A binder for this site on the Paraglaciecola acyl-CoA synthetase faces a mixed chemical problem. It has to cover aromatic and aliphatic side chains while also satisfying exposed backbone groups, which give up their hydrogen bonds to water when buried. The starting design is a 71-residue minibinder that approaches with a helix, a loop and a strand.

Target sequence: MTEFVHHAEILAVDKQQNSLDLQLLVPENLYYFQGHFPAAPVLPGVVLTHWVFEYITQYFGKSALEFQGLSALKFQIIIRPGYLLNLKLTQVNETKYSFSFSSAHGQHASGKVLFE

Starting binder: GAELADYAISNVEAHPYAEEIEFIFIVEDEREGERIKRRVFARAREKGWKARVTLYRKDGELRLRVIIRRQ

All structures and outcomes here come from computational prediction and evaluation of the interface, not from measurement. Each variant is built on the running best and compared with it. Changes are always in the binder; residues numbered 36 or higher below belong to the target.

Variant 1 combines Tyr7→Gln, Ala14→Val and Ile24→Met, and underperforms badly in silico. On the binder's helix, Tyr7 spans the target's Phe37, Val42, Pro44 and Ile78, whereas Gln reaches only Phe37. Met24 loses Lys74, and Asn11 stops hydrogen bonding to the target backbone. Weaker anchoring of the helix is a plausible cause, and the starting design stays.

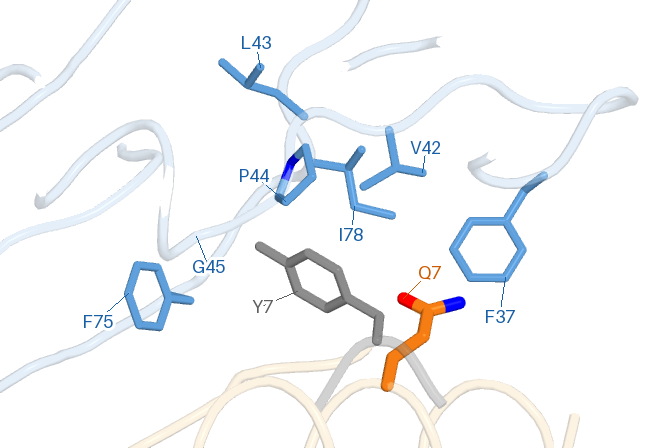
Tyr7→Gln near Phe37, Val42, Pro44 and Ile78, with the old side chain gray, the new one orange and target residues blue. The close-ups each come from a single predicted structure, whose polar contacts are dashed; the text follows the consensus of the predictions, so the two can differ.

With Tyr7→Ser, Ala18→Arg and Ile21→Leu, variant 2 is computed to be highly unfavorable. No reliable pose emerges, so the new contacts are unknown. Serine is probably too small to replace the ring, though the other two changes also disturb residues that rest on the target's Leu73.

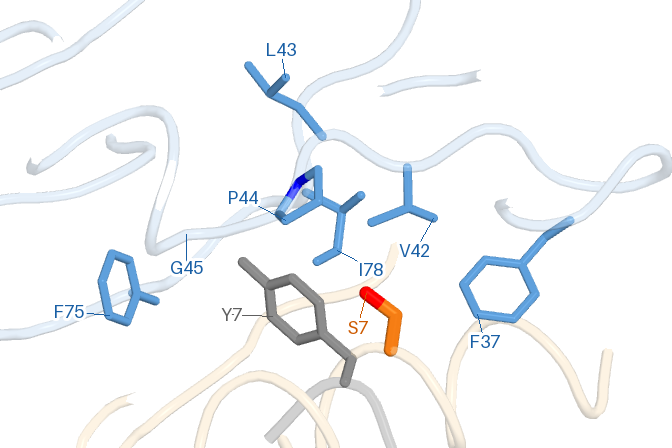
Tyr7→Ser beside the target's Phe37, Val42 and Pro44.

Variant 3 makes Phe23→Trp, Ile24→Tyr and Phe25→Leu, and the modelled interaction gets much weaker. The complex cannot be placed with confidence. Phe23 and Ile24 normally lie against the target's Lys74–Gln76 stretch, and larger rings may crowd this close approach of the binder's strand.

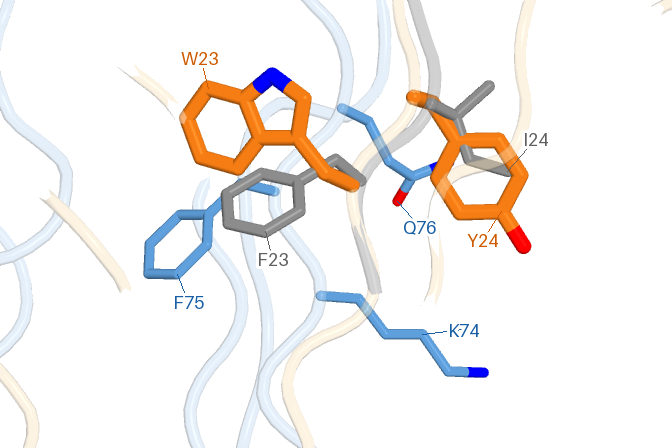
Ile24→Tyr and Phe23→Trp by the target's Lys74, Phe75 and Gln76.

Glu22→Trp, Phe23→Ile and Ile24→Ser make up variant 4, which underperforms by a wide margin. The strand's backbone hydrogen bonds to the target's Leu73 and Phe75 survive, but Ser24 no longer touches Lys74 or Gln76, and Asn11 loses its bond to Val46. Backbone pairing alone appears insufficient.

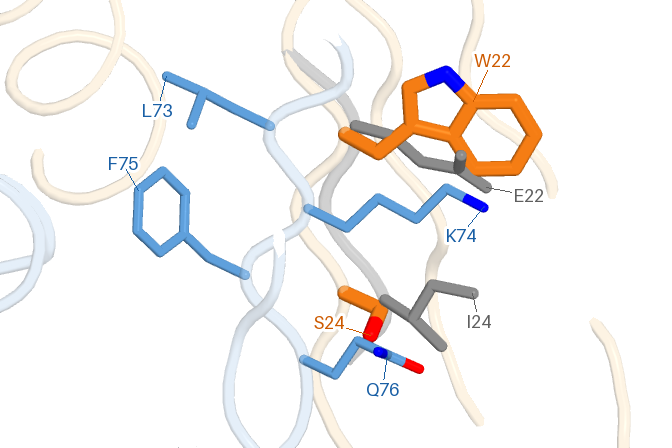
Glu22→Trp and Ile24→Ser along the target's Leu73 to Gln76.

For variant 5, Tyr7→Leu, Asn11→Met and Ile21→Val, the computed result is strongly unfavorable. Leu7 retains only Phe37, so being hydrophobic does not reproduce tyrosine's reach. Met11 cannot supply Asn's hydrogen bonds to the backbone of the target's Gly45 and Val46. Val21 keeps its partners, and a new Glu22–Lys74 salt bridge does not rescue the design.

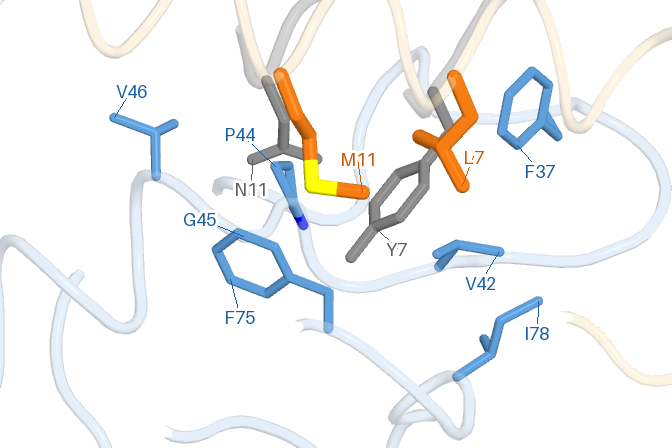
Tyr7→Leu and Asn11→Met near the target's Phe37, Gly45 and Val46.

Variant 6 carries Tyr7→Thr, Ala14→Gln and Glu22→Asn, and its modelled interaction is far weaker. Positions 14 and 22 keep their contacts, but Thr7 merely grazes the target's Phe37 and Val42. Asn11 again loses its hydrogen bonds, suggesting that the ring at 7 helps position the next helical turn.

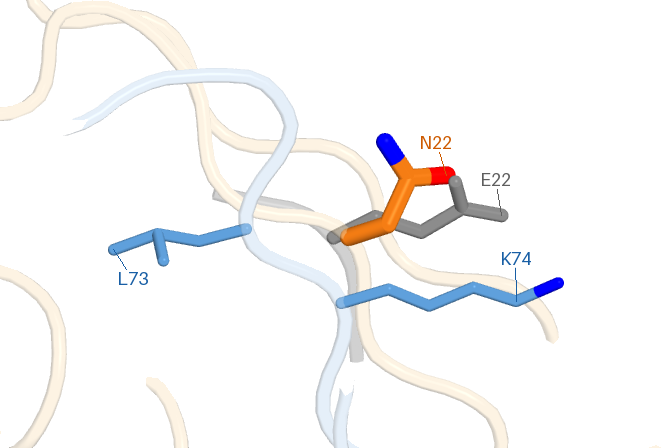
Glu22→Asn next to the target's Leu73 and Lys74.

Leu4→Pro, Ala18→Gly and Glu20→Lys, in variant 7, are computed to be unfavorable. Gly18 gives up alanine's contact with the target's Leu73, while Lys20 stays peripheral. Proline may distort the start of the helix, where Ala2 replaces Glu3 against Phe37. The starting design remains the running best.

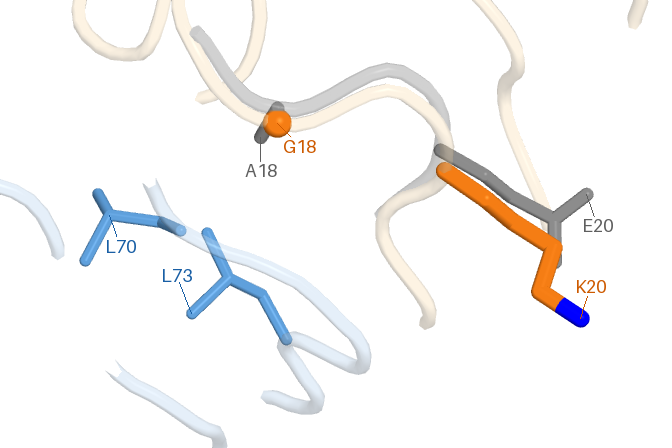
Ala18→Gly and Glu20→Lys near the target's Leu70 and Leu73.

Variant 8 brings Ile21→Lys, Glu22→Asp and Ile24→Phe, and underperforms severely. Its pose is too uncertain to read. Ile21 ordinarily sits on the target's Leu73 and Phe75, where burying a charge would likely be costly.

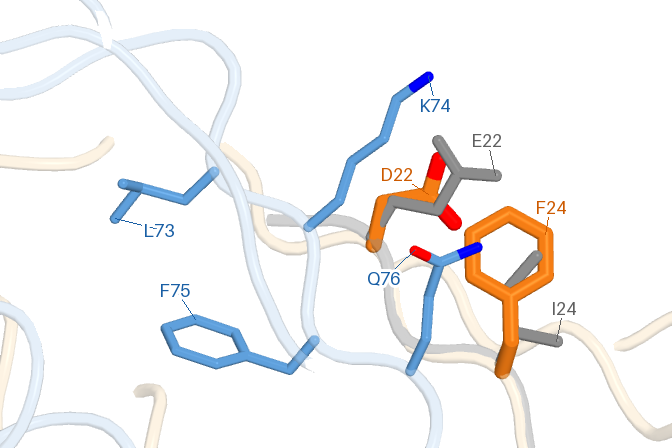
Ile24→Phe and Glu22→Asp beside the target's Leu73 to Gln76.

Variant 9 introduces Leu4→Phe, Ser10→Glu and Asn11→Glu, and outperforms the running best in silico. Glu11 preserves the hydrogen bonds to the target's Gly45 and Val46 backbone and adds packing on Pro44. A carboxylate suits backbone NH groups, especially at the start of a helix, as here. Glu10 hydrogen bonds to His36, Glu22 forms a salt bridge with Lys74, and Phe4 has no stable partner. Credit cannot be divided, and all three changes carry forward.

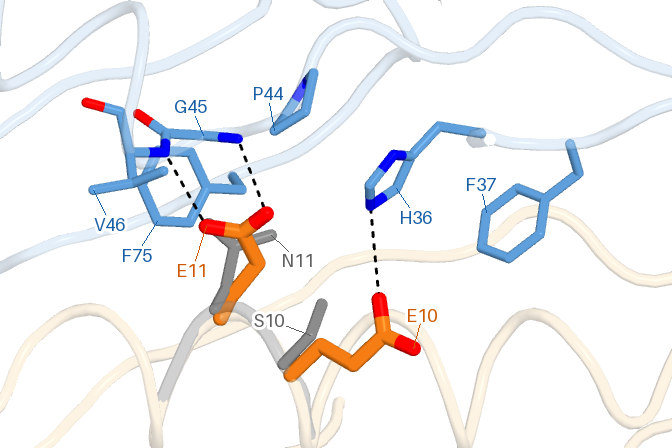
Asn11→Glu and Ser10→Glu near the target's His36, Pro44, Gly45 and Val46.

In variant 10, Ala18→Tyr, Ile21→Phe and Glu22→Asn leave the modelled interaction much weaker. Tyr18 gains packing and hydrogen bonds around the target's Leu70–Leu73, but its neighbors lose out. Phe21 leaves the surface, Asn22 loses Lys74 and the backbone bond to Leu73, His15 loses packing on Thr49 and Phe75, and Tyr17 leaves Phe67. The added bulk seems to displace the loop.

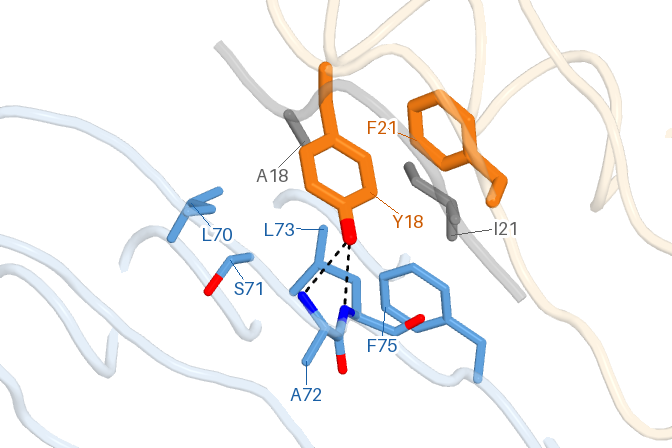
Ala18→Tyr and Ile21→Phe by the target's Leu70, Leu73 and Phe75.

Variant 11, with Glu11→Tyr, Tyr17→Thr and Glu22→Lys, is computed to be very unfavorable. No dependable binding mode is found. Tyr11 removes the carboxylate facing the target backbone, Thr17 shortens the side chain that lay on Phe67, and Lys22 could repel Lys74.

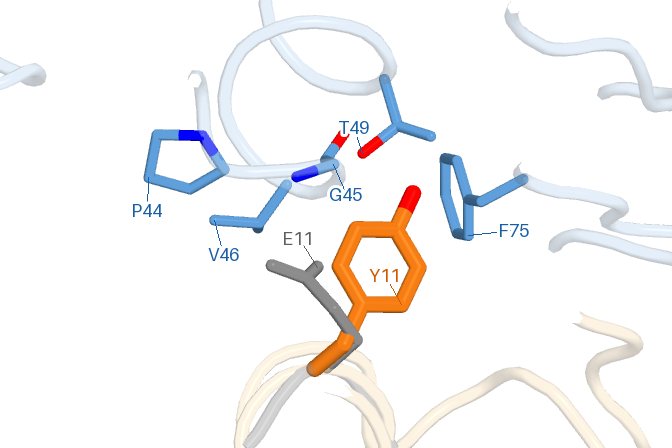
Glu11→Tyr laid onto the earlier design's pose, near the target's Pro44, Gly45 and Val46.

His15→Phe, Ile21→His and Glu22→Ala form variant 12, which underperforms heavily. The prediction settles on no clear pose. In the binder's loop, His15 nestles among the target's Val46, Leu70, Leu73 and Phe75 and hydrogen bonds to Thr49. Phe cannot make that bond, and Ala22 cannot make the salt bridge.

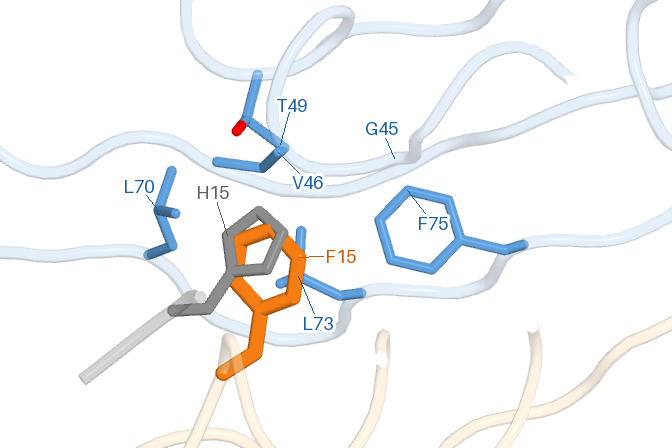
His15→Phe among the target's Val46, Thr49, Leu70, Leu73 and Phe75.

With Glu11→Arg, Ile21→Arg and Glu22→Arg in variant 13, the modelled interaction weakens drastically. Its placement is unreliable, but the chemistry suggests mismatches: positive charge faces the target's backbone NH groups, its hydrophobic Leu73 and Phe75, and its Lys74.

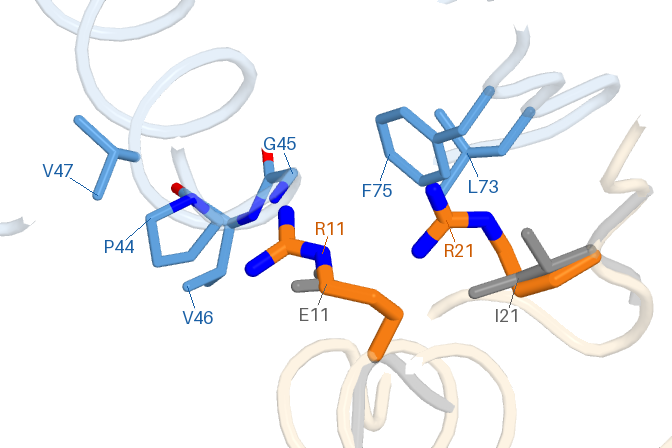
Glu11→Arg and Ile21→Arg laid onto the earlier design's pose, near the target's Gly45, Val46, Leu73 and Phe75.

Variant 14 makes Ala2→Gly, Glu10→Ser and Tyr17→Arg, and is computed to be favorable. Like tyrosine, Arg17 packs on the target's Phe67 and pairs its backbone with Leu70. It also touches Gly69 and hydrogen bonds to the Phe67 backbone, as suits a long side chain with a donor tip. Phe4 now reaches Ile78. Gly2 and Ser10 make no lasting contact, so the lost His36 bond seems dispensable. Arg17 is a likely contributor, though not isolated, and this becomes the running best.

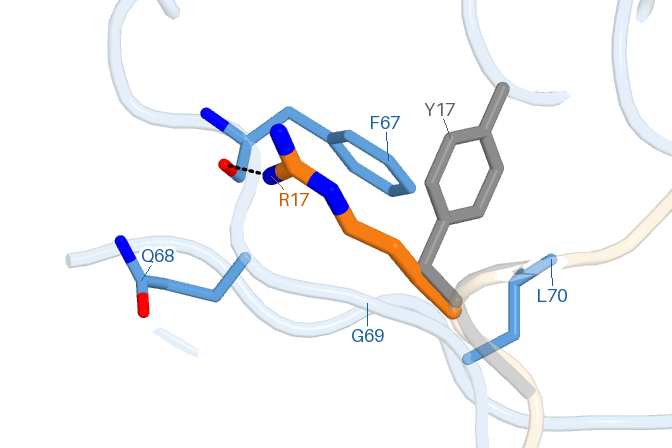
Tyr17→Arg beside the target's Phe67, Gln68, Gly69 and Leu70.

Glu3→Tyr, Tyr7→Ser and His15→Trp give variant 15, which underperforms greatly in silico. There is no trustworthy pose to inspect. Both residues that lay on the target's Phe37 are altered, and tryptophan may be too large for the space His15 occupies.

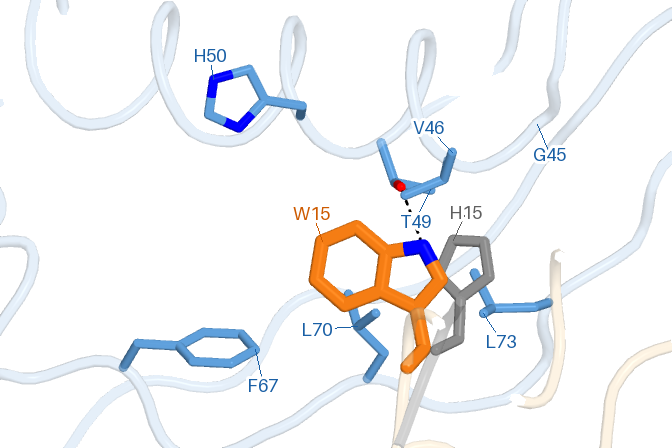
His15→Trp near the target's Val46, Thr49, Leu70 and Leu73.

Variant 16 tries Arg17→Ile, Ala18→Trp and Glu22→Asp, and the modelled interaction gets far weaker. Ile17 loses the hydrogen bonds and packing of arginine and, like Trp18, only brushes the target's Leu70. Asp22 keeps the charge but not the salt bridge, presumably because it is shorter.

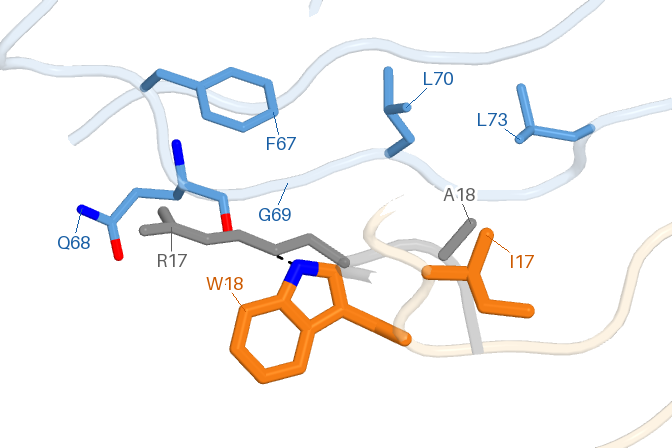
Arg17→Ile and Ala18→Trp by the target's Phe67, Leu70 and Leu73.

Tyr7→Arg, Glu20→Ala and Ile21→Phe are computed to be strongly unfavorable as variant 17. Arg7 keeps the target's Phe37 but loses Val42, and Phe21 keeps Leu73 but loses Phe75. The Phe4–Ile78 contact, Glu11's packing on Pro44 and the salt bridge also disappear, hinting at a looser fit throughout.

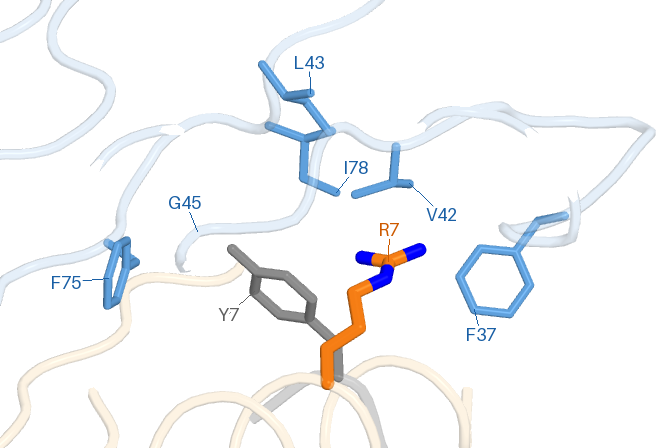
Tyr7→Arg near the target's Phe37, Val42 and Ile78.

Variant 18 combines Tyr7→Phe, Glu20→Val and Glu22→Trp, and falls far short of the running best in silico. Phe7 actually touches more of the target, adding Pro44, Phe75 and Ile78, so its packing does not explain the result. The cost may lie elsewhere: Trp22 forfeits the salt bridge, and Arg17 trades its bonds to Phe67 and Leu70 for one to Gln68.

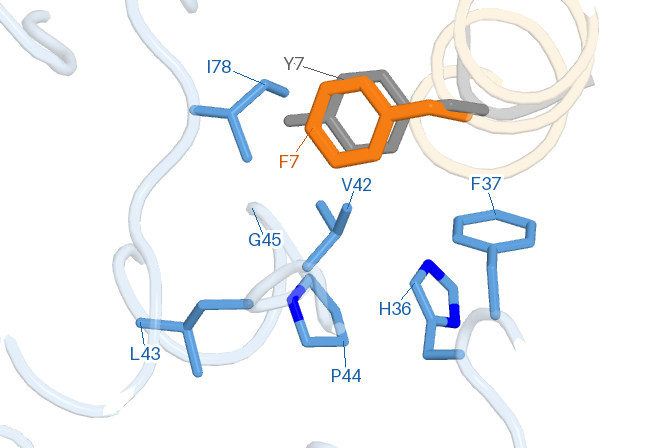
Tyr7→Phe among the target's Phe37, Val42, Pro44 and Ile78.

In variant 19, Glu11→Gly, Ala14→Pro and Glu22→Phe make the modelled interaction much weaker. The binder finds no well-defined position. Both carboxylates are gone, and glycine and proline probably destabilize the helix where it meets the target's Val46.

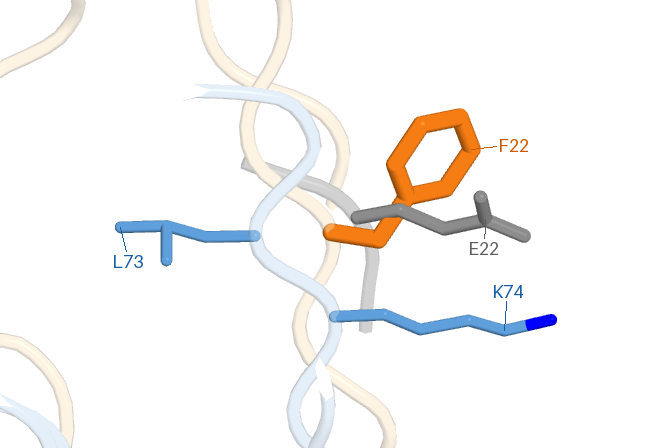
Glu22→Phe next to the target's Leu73 and Lys74.

The overall best is variant 14, which far outperforms the start in silico and has a confidently predicted interface. It carries Ala2→Gly, Leu4→Phe, Asn11→Glu and Tyr17→Arg, with position 10 back to serine.

Final binder: GGEFADYAISEVEAHPRAEEIEFIFIVEDEREGERIKRRVFARAREKGWKARVTLYRKDGELRLRVIIRRQ

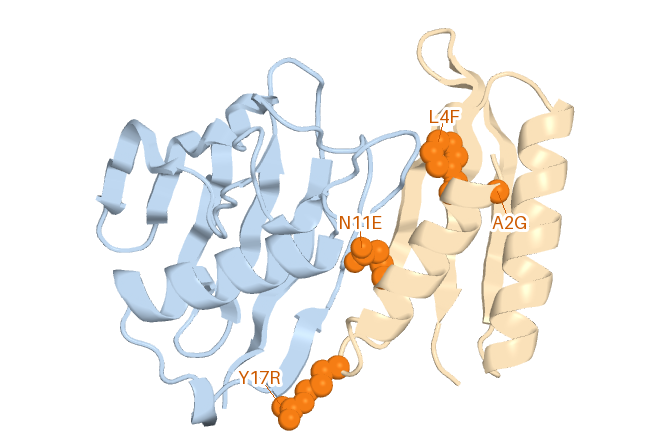
The whole final complex, with the target pale blue, the binder pale orange and side chains that differ from the start as orange spheres.

Since changes always came in groups, the preferences at single positions are inferences. On the binder's helix, the predictions favor Tyr7 over the target's Phe37 and Val42, flanked by Glu3 on Phe37 and Phe4 on Ile78. They also favor a hydrogen bond acceptor at 11, with Glu in the best design, facing the Gly45 and Val46 backbone. In the loop, they favor His15, compact and able to bond to Thr49, a long donor such as Arg17 reaching Phe67, and a small Ala18. Along the strand, they favor backbone pairing with Leu73 and Phe75, supported by hydrophobic Ile21, Phe23 and Ile24, with Glu22 long enough to reach Lys74.

The predictions argue against small or nonaromatic residues at 7, positive charge at 11, 21 or 22, larger rings at 15, 18 or 21, and proline in the helix. Extra contacts at one position are not expected to help when they come at the expense of the surrounding hydrogen bonds and packing.